Side-chain replacements in an antibody Fv modelled against an ArsR-type protein

The target is a bacterial protein containing an ArsR-type helix-turn-helix domain. The site spans its N-terminal helix, a central helix and the following strand, and a later helix.

Target sequence: MEKIYIDTAKILKAISDPKRLKIVDMLSCREQCACKLQKAFAITQPTLSHDMKVLVESGLIIDRRDGKNIFYSLNPEALKEFHTIMGEIFKNKLHCVCDGHGSHEKKAAGQP

Starting Fv: VH: QVQLQESGPGLVAPSQSLSITCTVSGFSLADFKVNWVRQPPGKGLEWLGMISLSGGAFYNSALKSRLSISKDNSKSQVFLKMNSLHTDDTARYYCARFLFYDIDYWGQGTTVTVSS VL: DIVLTQSPASLSASVGETVTITCRASGNVGDNLAWYQQKQGKSPQLLVYYANYLQDGVPSRFSGSGSGTQYSLKINSLQPDDFGSYYCQHDRNNVTTFGGGTKLEIK

Co-folded model of the target and the binder:
Amino acid sequence: MEKIYIDTAKILKAISDPKRLKIVDMLSCREQCACKLQKAFAITQPTLSHDMKVLVESGLIIDRRDGKNIFYSLNPEALKEFHTIMGEIFKNKLHCVCDGHGSHEKKAAGQP
Amino acid sequence: QVQLQESGPGLVAPSQSLSITCTVSGFSLADFKVNWVRQPPGKGLEWLGMISLSGGAFYNSALKSRLSISKDNSKSQVFLKMNSLHTDDTARYYCARFLFYDIDYWGQGTTVTVSS
Amino acid sequence: DIVLTQSPASLSASVGETVTITCRASGNVGDNLAWYQQKQGKSPQLLVYYANYLQDGVPSRFSGSGSGTQYSLKINSLQPDDFGSYYCQHDRNNVTTFGGGTKLEIK
Repeated sequence: MEKIYIDTAKILKAISDPKRLKIVDMLSCREQCACKLQKAFAITQPTLSHDMKVLVESGLIIDRRDGKNIFYSLNPEALKEFHTIMGEIFKNKLHCVCDGHGSHEKKAAGQP
Repeated sequence: QVQLQESGPGLVAPSQSLSITCTVSGFSLADFKVNWVRQPPGKGLEWLGMISLSGGAFYNSALKSRLSISKDNSKSQVFLKMNSLHTDDTARYYCARFLFYDIDYWGQGTTVTVSS
Repeated sequence: DIVLTQSPASLSASVGETVTITCRASGNVGDNLAWYQQKQGKSPQLLVYYANYLQDGVPSRFSGSGSGTQYSLKINSLQPDDFGSYYCQHDRNNVTTFGGGTKLEIK
């Protein structure tokens, strides 16, 4: 349980910035080079490099080096995986994760 | 309860093909990736490939020409096929559930021996 | 592709000792590094994910650390049940890589 929240939070943090969210949107159309992204946001190379590092480490973005150039593309499988898990977290359920009450023990031992 | 179980041929002759089926329960193949990993006797783990939620497959580049991974979501089954077997392909073959960055559940594995 | 180099390849230690196993990556892995334990005759099991988080049910005597290209798994106060093989793992761009493994044997 803790792992799924830690993983999901890492992805949420990667896109919690408006610029990084816009980058993801721009990459949904096609692969883009770093130079084109830099121009689109009028930002420095170090600033873009940081943003892309965050996105690539989250798994949402795939990087590809071609000589001195770096190209970025969306990882649609990672996005689908993320959407699936977020859907489970937001889902209206019969049994909620917070149904436990403080220190009270569960008895239910021996149930298969 | 999440489970994965491999079923394979046991013994296969060199130059033939290997087919292994992974049957899963406790989760949907529409929602999770599944990896294939093998382990030769006394050796380490070698990643073979992964099939993603949408059915796209990704492969170990050194083995890609011999591998095919597919699945049938309605049967809860993932399939591994490896062509042109050599004795070096003798190993225990695992299927395993992948989520985001790593593997959270492994099958028990099935041993495949490639012998003339 | 990232290459993971584990050291040592094998290690003998006594119950009660503290051991450290290392994993060096050929490039920065951004803390996307997991550790697995494989007891003899069994399937691997996840121990540590995201470099230093323990999987549920893993005893606190296990700890992961590191950053960038160098990572470690530390086992304090070894128990008989800790002997087996340990593997590091990284995933990037839909490709998974394992380290070569470290076999931990009882002295």

All structures and binding outcomes here come from computation, not experiment. Numbering is sequential along each chain. Binder residues are marked VH or VL, and unmarked residues belong to the target. Each design is made from the running best, initially the starting Fv, and compared with it. Replacements are carried forward only where stated.

For the VH K33M variant, we'd expect binding to be far weaker than the running best's. VH Lys33, in CDR-H1, forms a salt bridge with Glu81, whereas the methionine variant has no reliable pose. Methionine is similar in length but uncharged, which suggests that the positive charge matters.

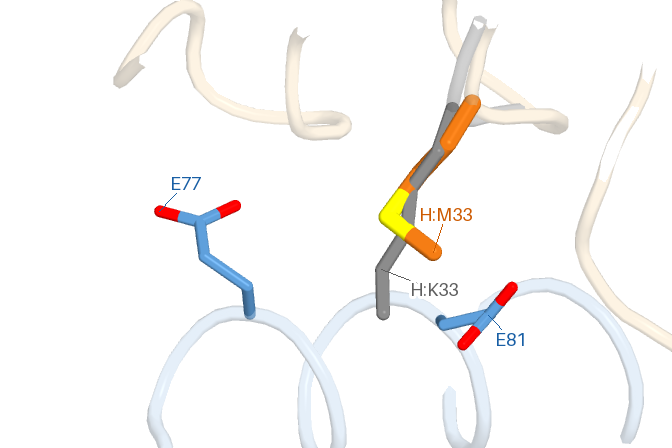
VH K33M laid onto the earlier pose near Glu77 and Glu81, with the old side chain gray, the new one orange and target residues blue. Here and below, any dashes link polar atoms that lie close in one sampled model; the text follows the consensus of the predictions, so the two can differ.

If VH L99F and VL G30Y are made together, predicted binding goes down. In CDR-H3, VH Leu99 packs against Ile4, Glu81 and Ile85, and phenylalanine loses Ile4. In CDR-L1, tyrosine adds packing on Lys53 and Glu57, but nearby VL Asn32 loses its hydrogen bonds to Lys10 and Glu57. Either replacement could be responsible.

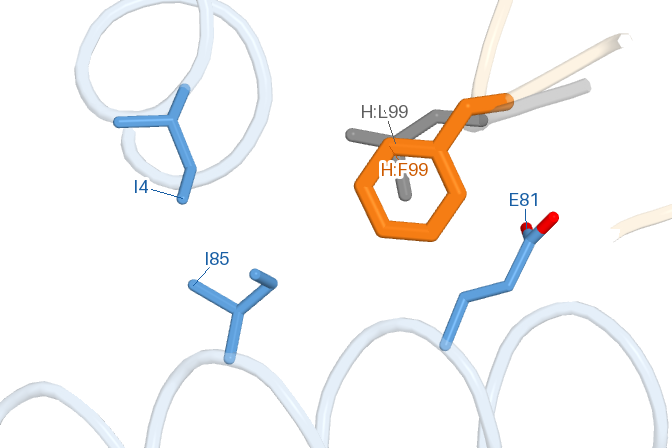
VH L99F with Ile4, Glu81 and Ile85.

The VH L99N variant's affinity is estimated to be far lower than that of the running best. No dependable pose emerges. Asparagine is close to leucine in size but polar, so it probably suits the greasy surface of Ile4 and Ile85 poorly.

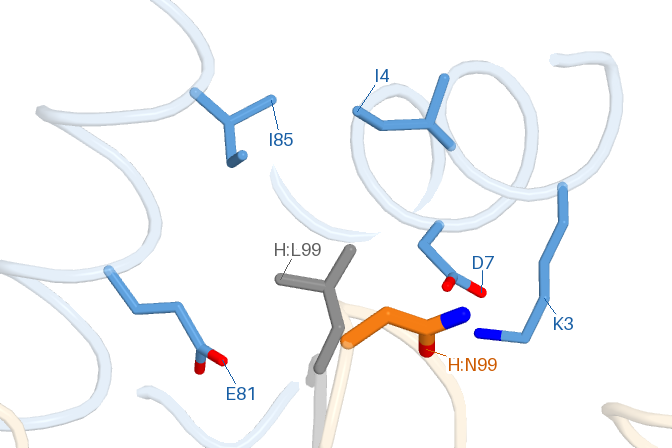
VH L99N laid onto the earlier pose near Ile4, Glu81 and Ile85.

VH L53Q with VL N93G is predicted to weaken binding. The CDR-H2 glutamine keeps leucine's packing on Lys80 and bonds to the Glu77 backbone, but loses Glu81. In CDR-L3, glycine gives up VL Asn93's packing on Ile62 and hydrogen bonds to Asp63. The salt bridge from VL Arg92 to Asp63 also disappears.

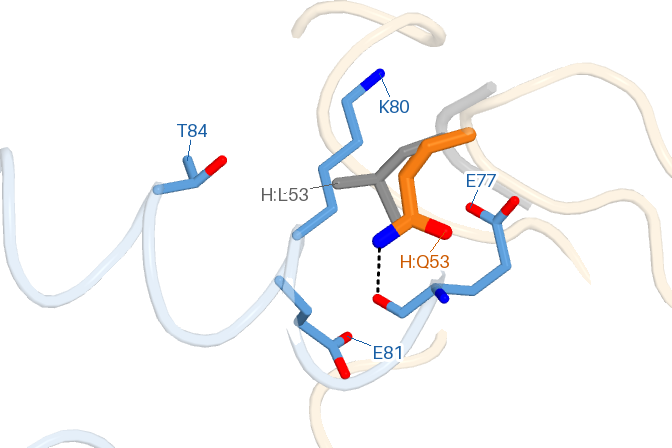
VH L53Q with Glu77, Lys80 and Glu81.

Combining VL R92Y and VL N93V destabilizes the modelled complex. Tyrosine trades arginine's Asp63 salt bridge for hydrogen bonds to that residue and packing on Val56. Valine still touches Ile62 but has no polar side chain for Asp63. The new contacts seem not to replace the original pairing.

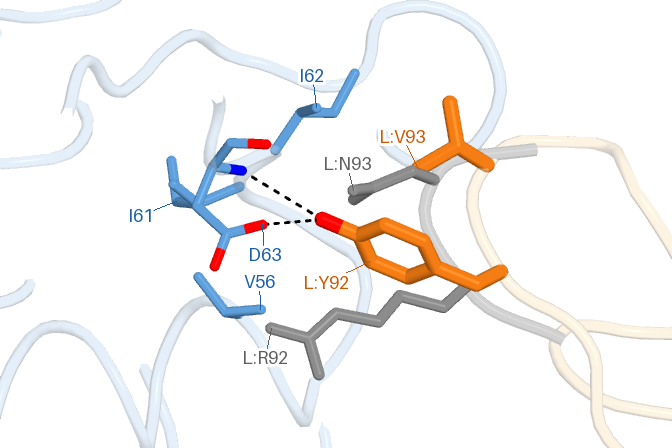
VL R92Y and VL N93V with Val56, Ile62 and Asp63.

The next design pairs VH A30S with VH Y101G. Predicted binding is diminished. VH Ala30 only grazes Lys80, and serine makes no lasting contact. Glycine removes the CDR-H3 tyrosine that lies against Asp7, Lys10 and Ser58 and bonds to the Ser58 backbone. That is probably the greater loss, although it is not isolated.

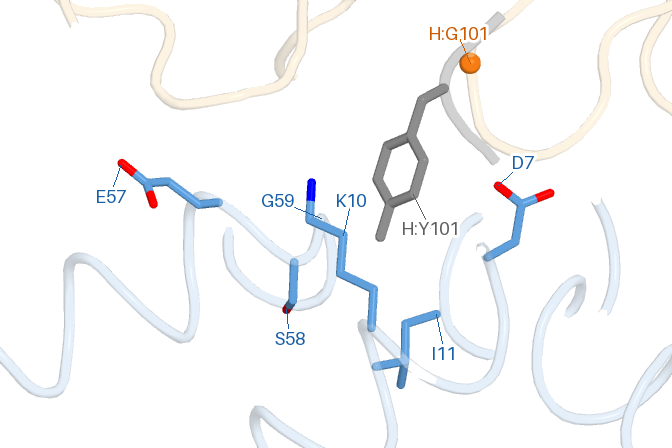
VH Y101G with Asp7, Lys10 and Ser58.

For VL Y49L, we'd expect weaker binding than the running best's. Leucine preserves this framework tyrosine's packing on Lys3 and Ile6, but not its hydrogen bond to the Lys3 backbone. VL Leu46 also loses Lys3. Hydrophobic bulk alone appears insufficient here.

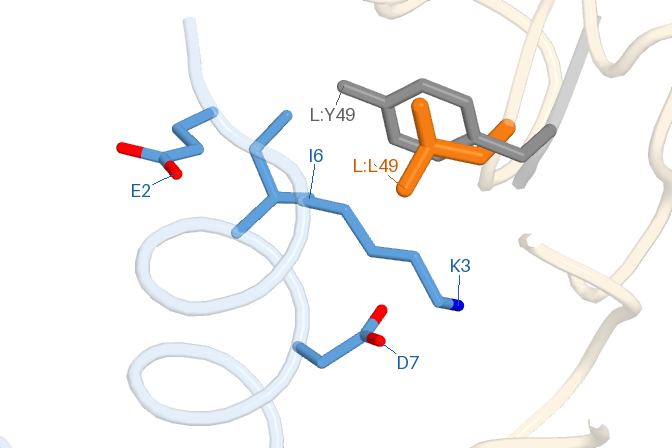
VL Y49L with Lys3 and Ile6.

With VL N93I, computed binding goes down. Isoleucine keeps the Ile62 contact but loses the hydrogen bonds to the backbone and side chain of Asp63. This single replacement suggests that the strand favors a polar partner, consistent with the glycine and valine designs.

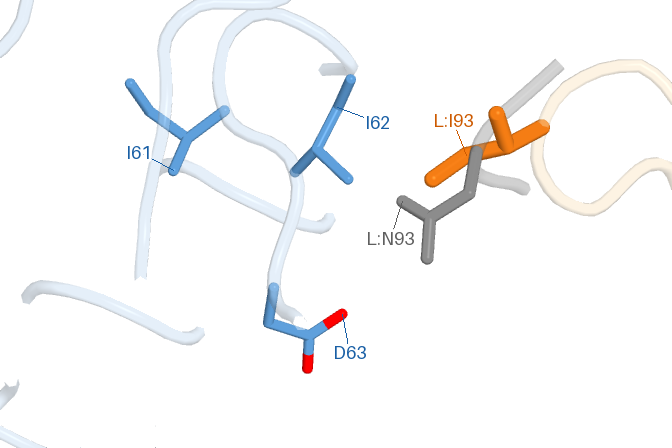
VL N93I with Ile62 and Asp63.

The affinity of VH S52L with VL Y49Q is estimated to be lower than that of the running best. In CDR-H2, leucine packs on Glu77 without serine's hydrogen bond. Glutamine still packs on Lys3 and Ile6 but bonds to Asp7 instead of the Lys3 backbone. Both substitutes for VL Tyr49 thus lose the same bond.

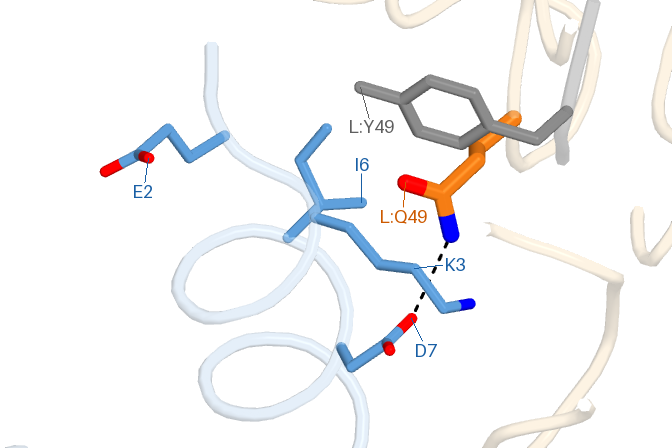
VL Y49Q with Lys3, Ile6 and Asp7.

VH D31E with VL R92N is predicted to weaken binding. The CDR-H1 glutamate rests on Thr84 as aspartate does, while the shorter, neutral asparagine loses arginine's salt bridge to Asp63. That loss is the likelier cause, and a new bridge from VH Lys33 to Glu77 apparently does not offset it.

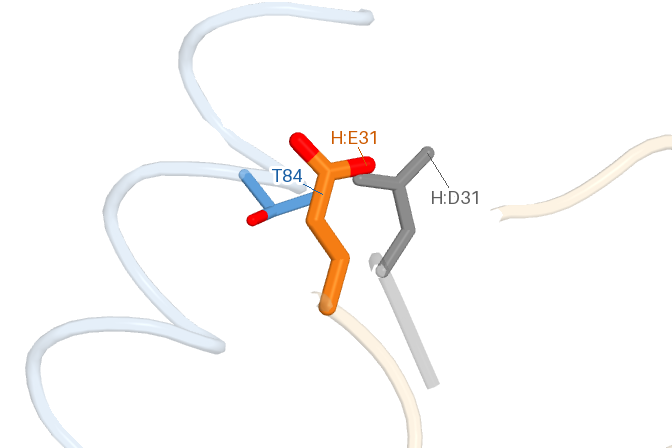
VH D31E with Thr84.

VL Q55L leaves the modelled complex about as stable as before. In CDR-L2, glutamine only brushes Lys3, whereas leucine packs against it. The extra contact brings no evident benefit, and the running best stands.

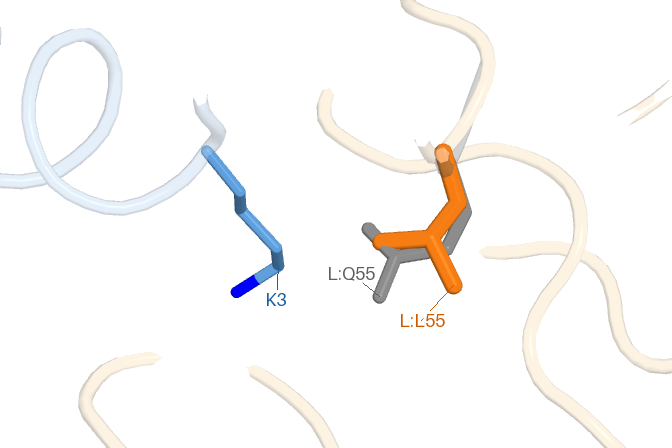
VL Q55L with Lys3.

Here VH F98L and VL Y53G are examined together. Predicted binding is greatly diminished, and the pose becomes uncertain. VH Phe98 scarcely reaches Glu81 but may support CDR-H3, while VL Tyr53 covers Ile6 from CDR-L2. Losing either ring could contribute.

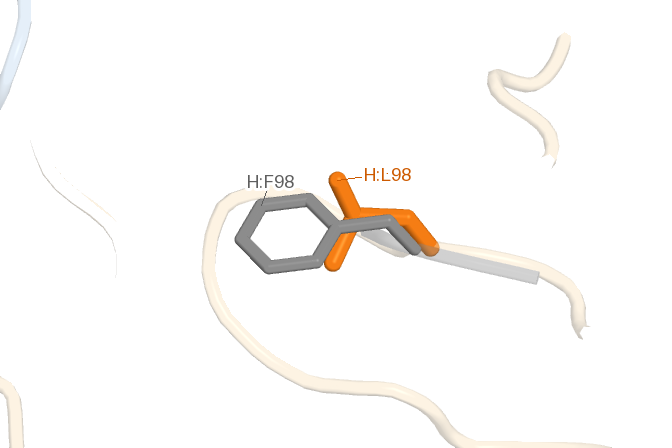
VH F98L, with no target residue close enough to be drawn.

For VH L99I with VH Y101P, we'd expect weaker binding than the running best's. Isoleucine only skims Glu81 and Ile85, and proline makes none of tyrosine's contacts. Between them, VH Phe100 shifts from Asp7, Ile11 and Glu81 toward Glu57 and Ser58. Branching and proline's rigidity may reshape the loop.

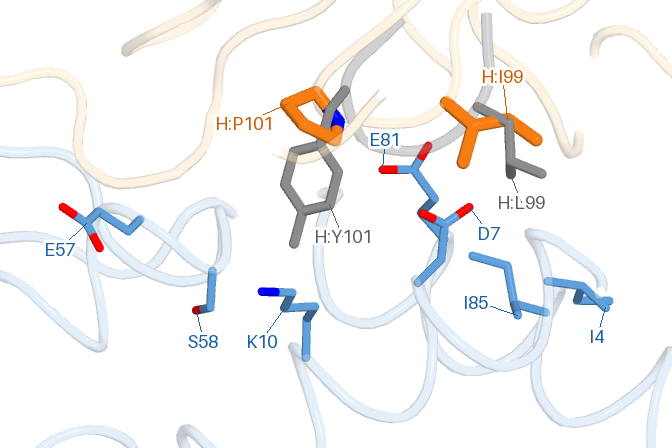
VH L99I and VH Y101P with Ile4, Lys10, Ser58, Glu81 and Ile85.

If VH S52H and VH L53P are made together, predicted binding goes down. Histidine touches Glu77 without serine's hydrogen bond, and proline keeps Lys80 but loses Glu81. Added bulk or a constrained backbone could each disturb CDR-H2.

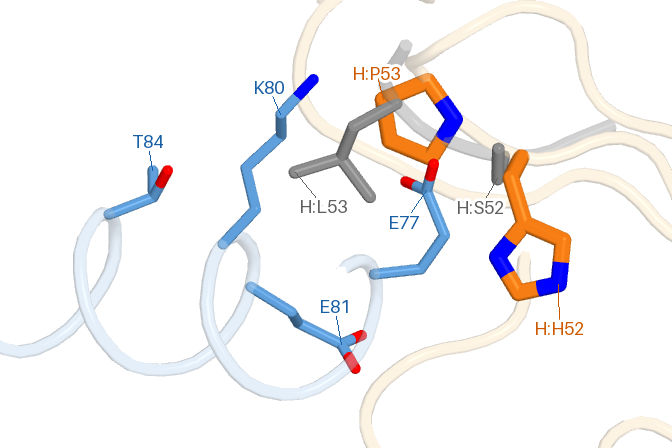
VH S52H and VH L53P with Glu77, Lys80 and Glu81.

The affinity of VH S54R with VH L99F is estimated to be far lower than that of the running best. VH Ser54, in CDR-H2, hydrogen-bonds to Glu77, whereas arginine packs on Pro76 instead. Phenylalanine again loses Ile4. The drop exceeds that of the earlier VH L99F pair, which may implicate arginine, though neither replacement is tested alone.

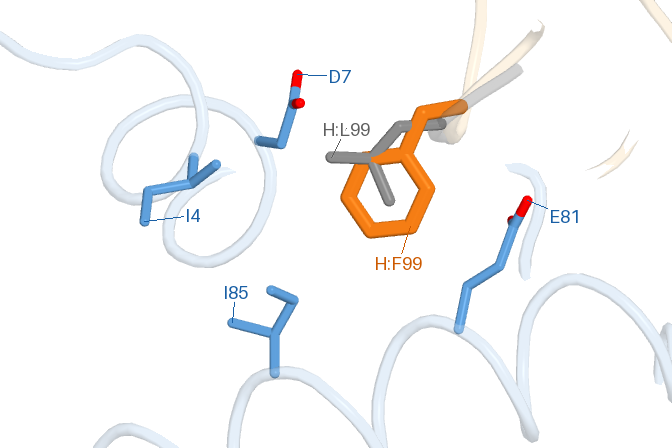
VH L99F with Ile4, Glu81 and Ile85.

VH S52G is predicted to strengthen binding, and this design becomes the running best. Glycine gives up serine's hydrogen bond and barely reaches Glu77, while the VH Leu53 backbone gains a bond to it. That bond also appears in poorer designs, and VL Asn32 loses its hydrogen bonds, so contacts do not explain the gain. Glycine may let the loop settle more comfortably.

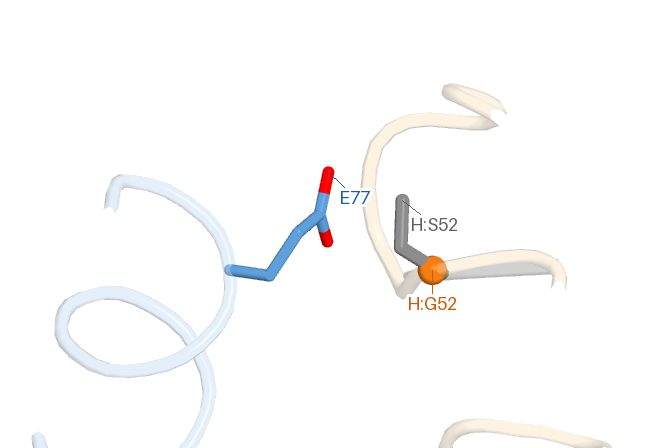
VH S52G with Glu77.

VH S54E leaves the modelled complex about as stable as the running best. Glutamate retains the backbone hydrogen bond to Glu77 and exchanges serine's side-chain bond for packing and a salt bridge to Lys80. The gains and losses seem to cancel, and serine stays.

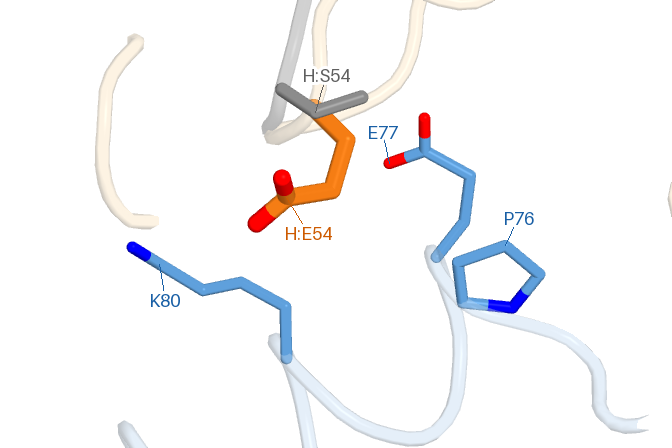
VH S54E with Glu77 and Lys80.

Here VH K33R and VL Y50H are examined together. Predicted binding is enhanced, and both are carried forward. Arginine keeps the Glu81 salt bridge and adds packing on Glu77 and Glu81. In CDR-L2, histidine exchanges tyrosine's Lys10 contact for packing on Ile6 and a hydrogen bond to Asp7. The VL Gly30 backbone now bonds to Lys10, although VH Asp102 comes near the like-charged Asp7. Neither replacement can be credited separately.

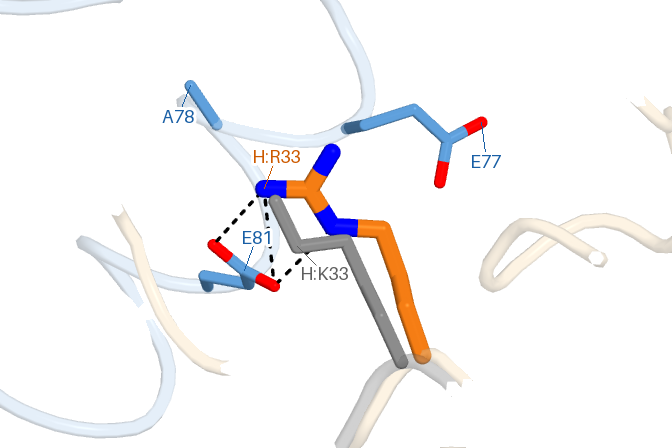
VH K33R with Glu77, Ala78 and Glu81.

The best design overall carries VH K33R, VH S52G and VL Y50H. It has a confidently modelled interface and is predicted to bind far better than the starting Fv.

Final Fv: VH: QVQLQESGPGLVAPSQSLSITCTVSGFSLADFRVNWVRQPPGKGLEWLGMIGLSGGAFYNSALKSRLSISKDNSKSQVFLKMNSLHTDDTARYYCARFLFYDIDYWGQGTTVTVSS VL: DIVLTQSPASLSASVGETVTITCRASGNVGDNLAWYQQKQGKSPQLLVYHANYLQDGVPSRFSGSGSGTQYSLKINSLQPDDFGSYYCQHDRNNVTTFGGGTKLEIK

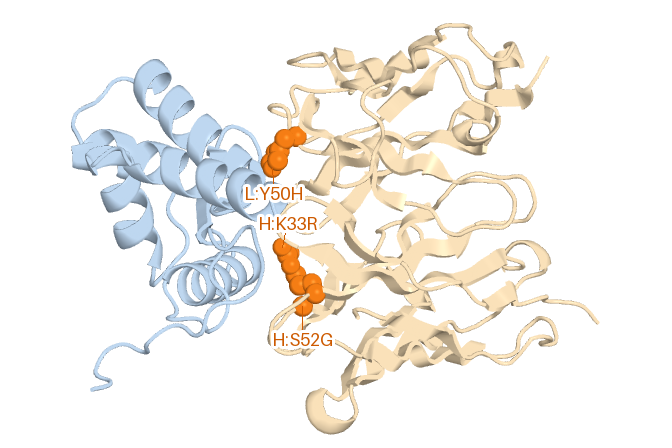
The final complex, with the target pale blue, the binder pale orange and side chains that differ from the start as orange spheres.

Against the later helix, the predictions favor a positive side chain at VH 33 for Glu81, leucine at VH 99 against Ile85, and glycine at VH 52 beside Glu77. VH Phe100, never replaced, spans Ile11, Phe82 and Ile85. Around the N-terminal helix, they favor tyrosines at VL 49 and VH 101, which combine packing with bonds to the target's backbone, and histidine at VL 50 when accompanied by VH Arg33. At the strand, they favor VL Arg92 and VL Asn93 as charged and polar partners for Asp63.

The predictions disfavor methionine at VH 33, asparagine at VH 99, and exchanging the hydrogen-bonding side chains at VL 49 or VL 93 for purely hydrophobic ones. Paired replacements also caution against bulk at VH 52, proline in the contacting VH loops, and removing the rings at VH 98, VH 101 or VL 53.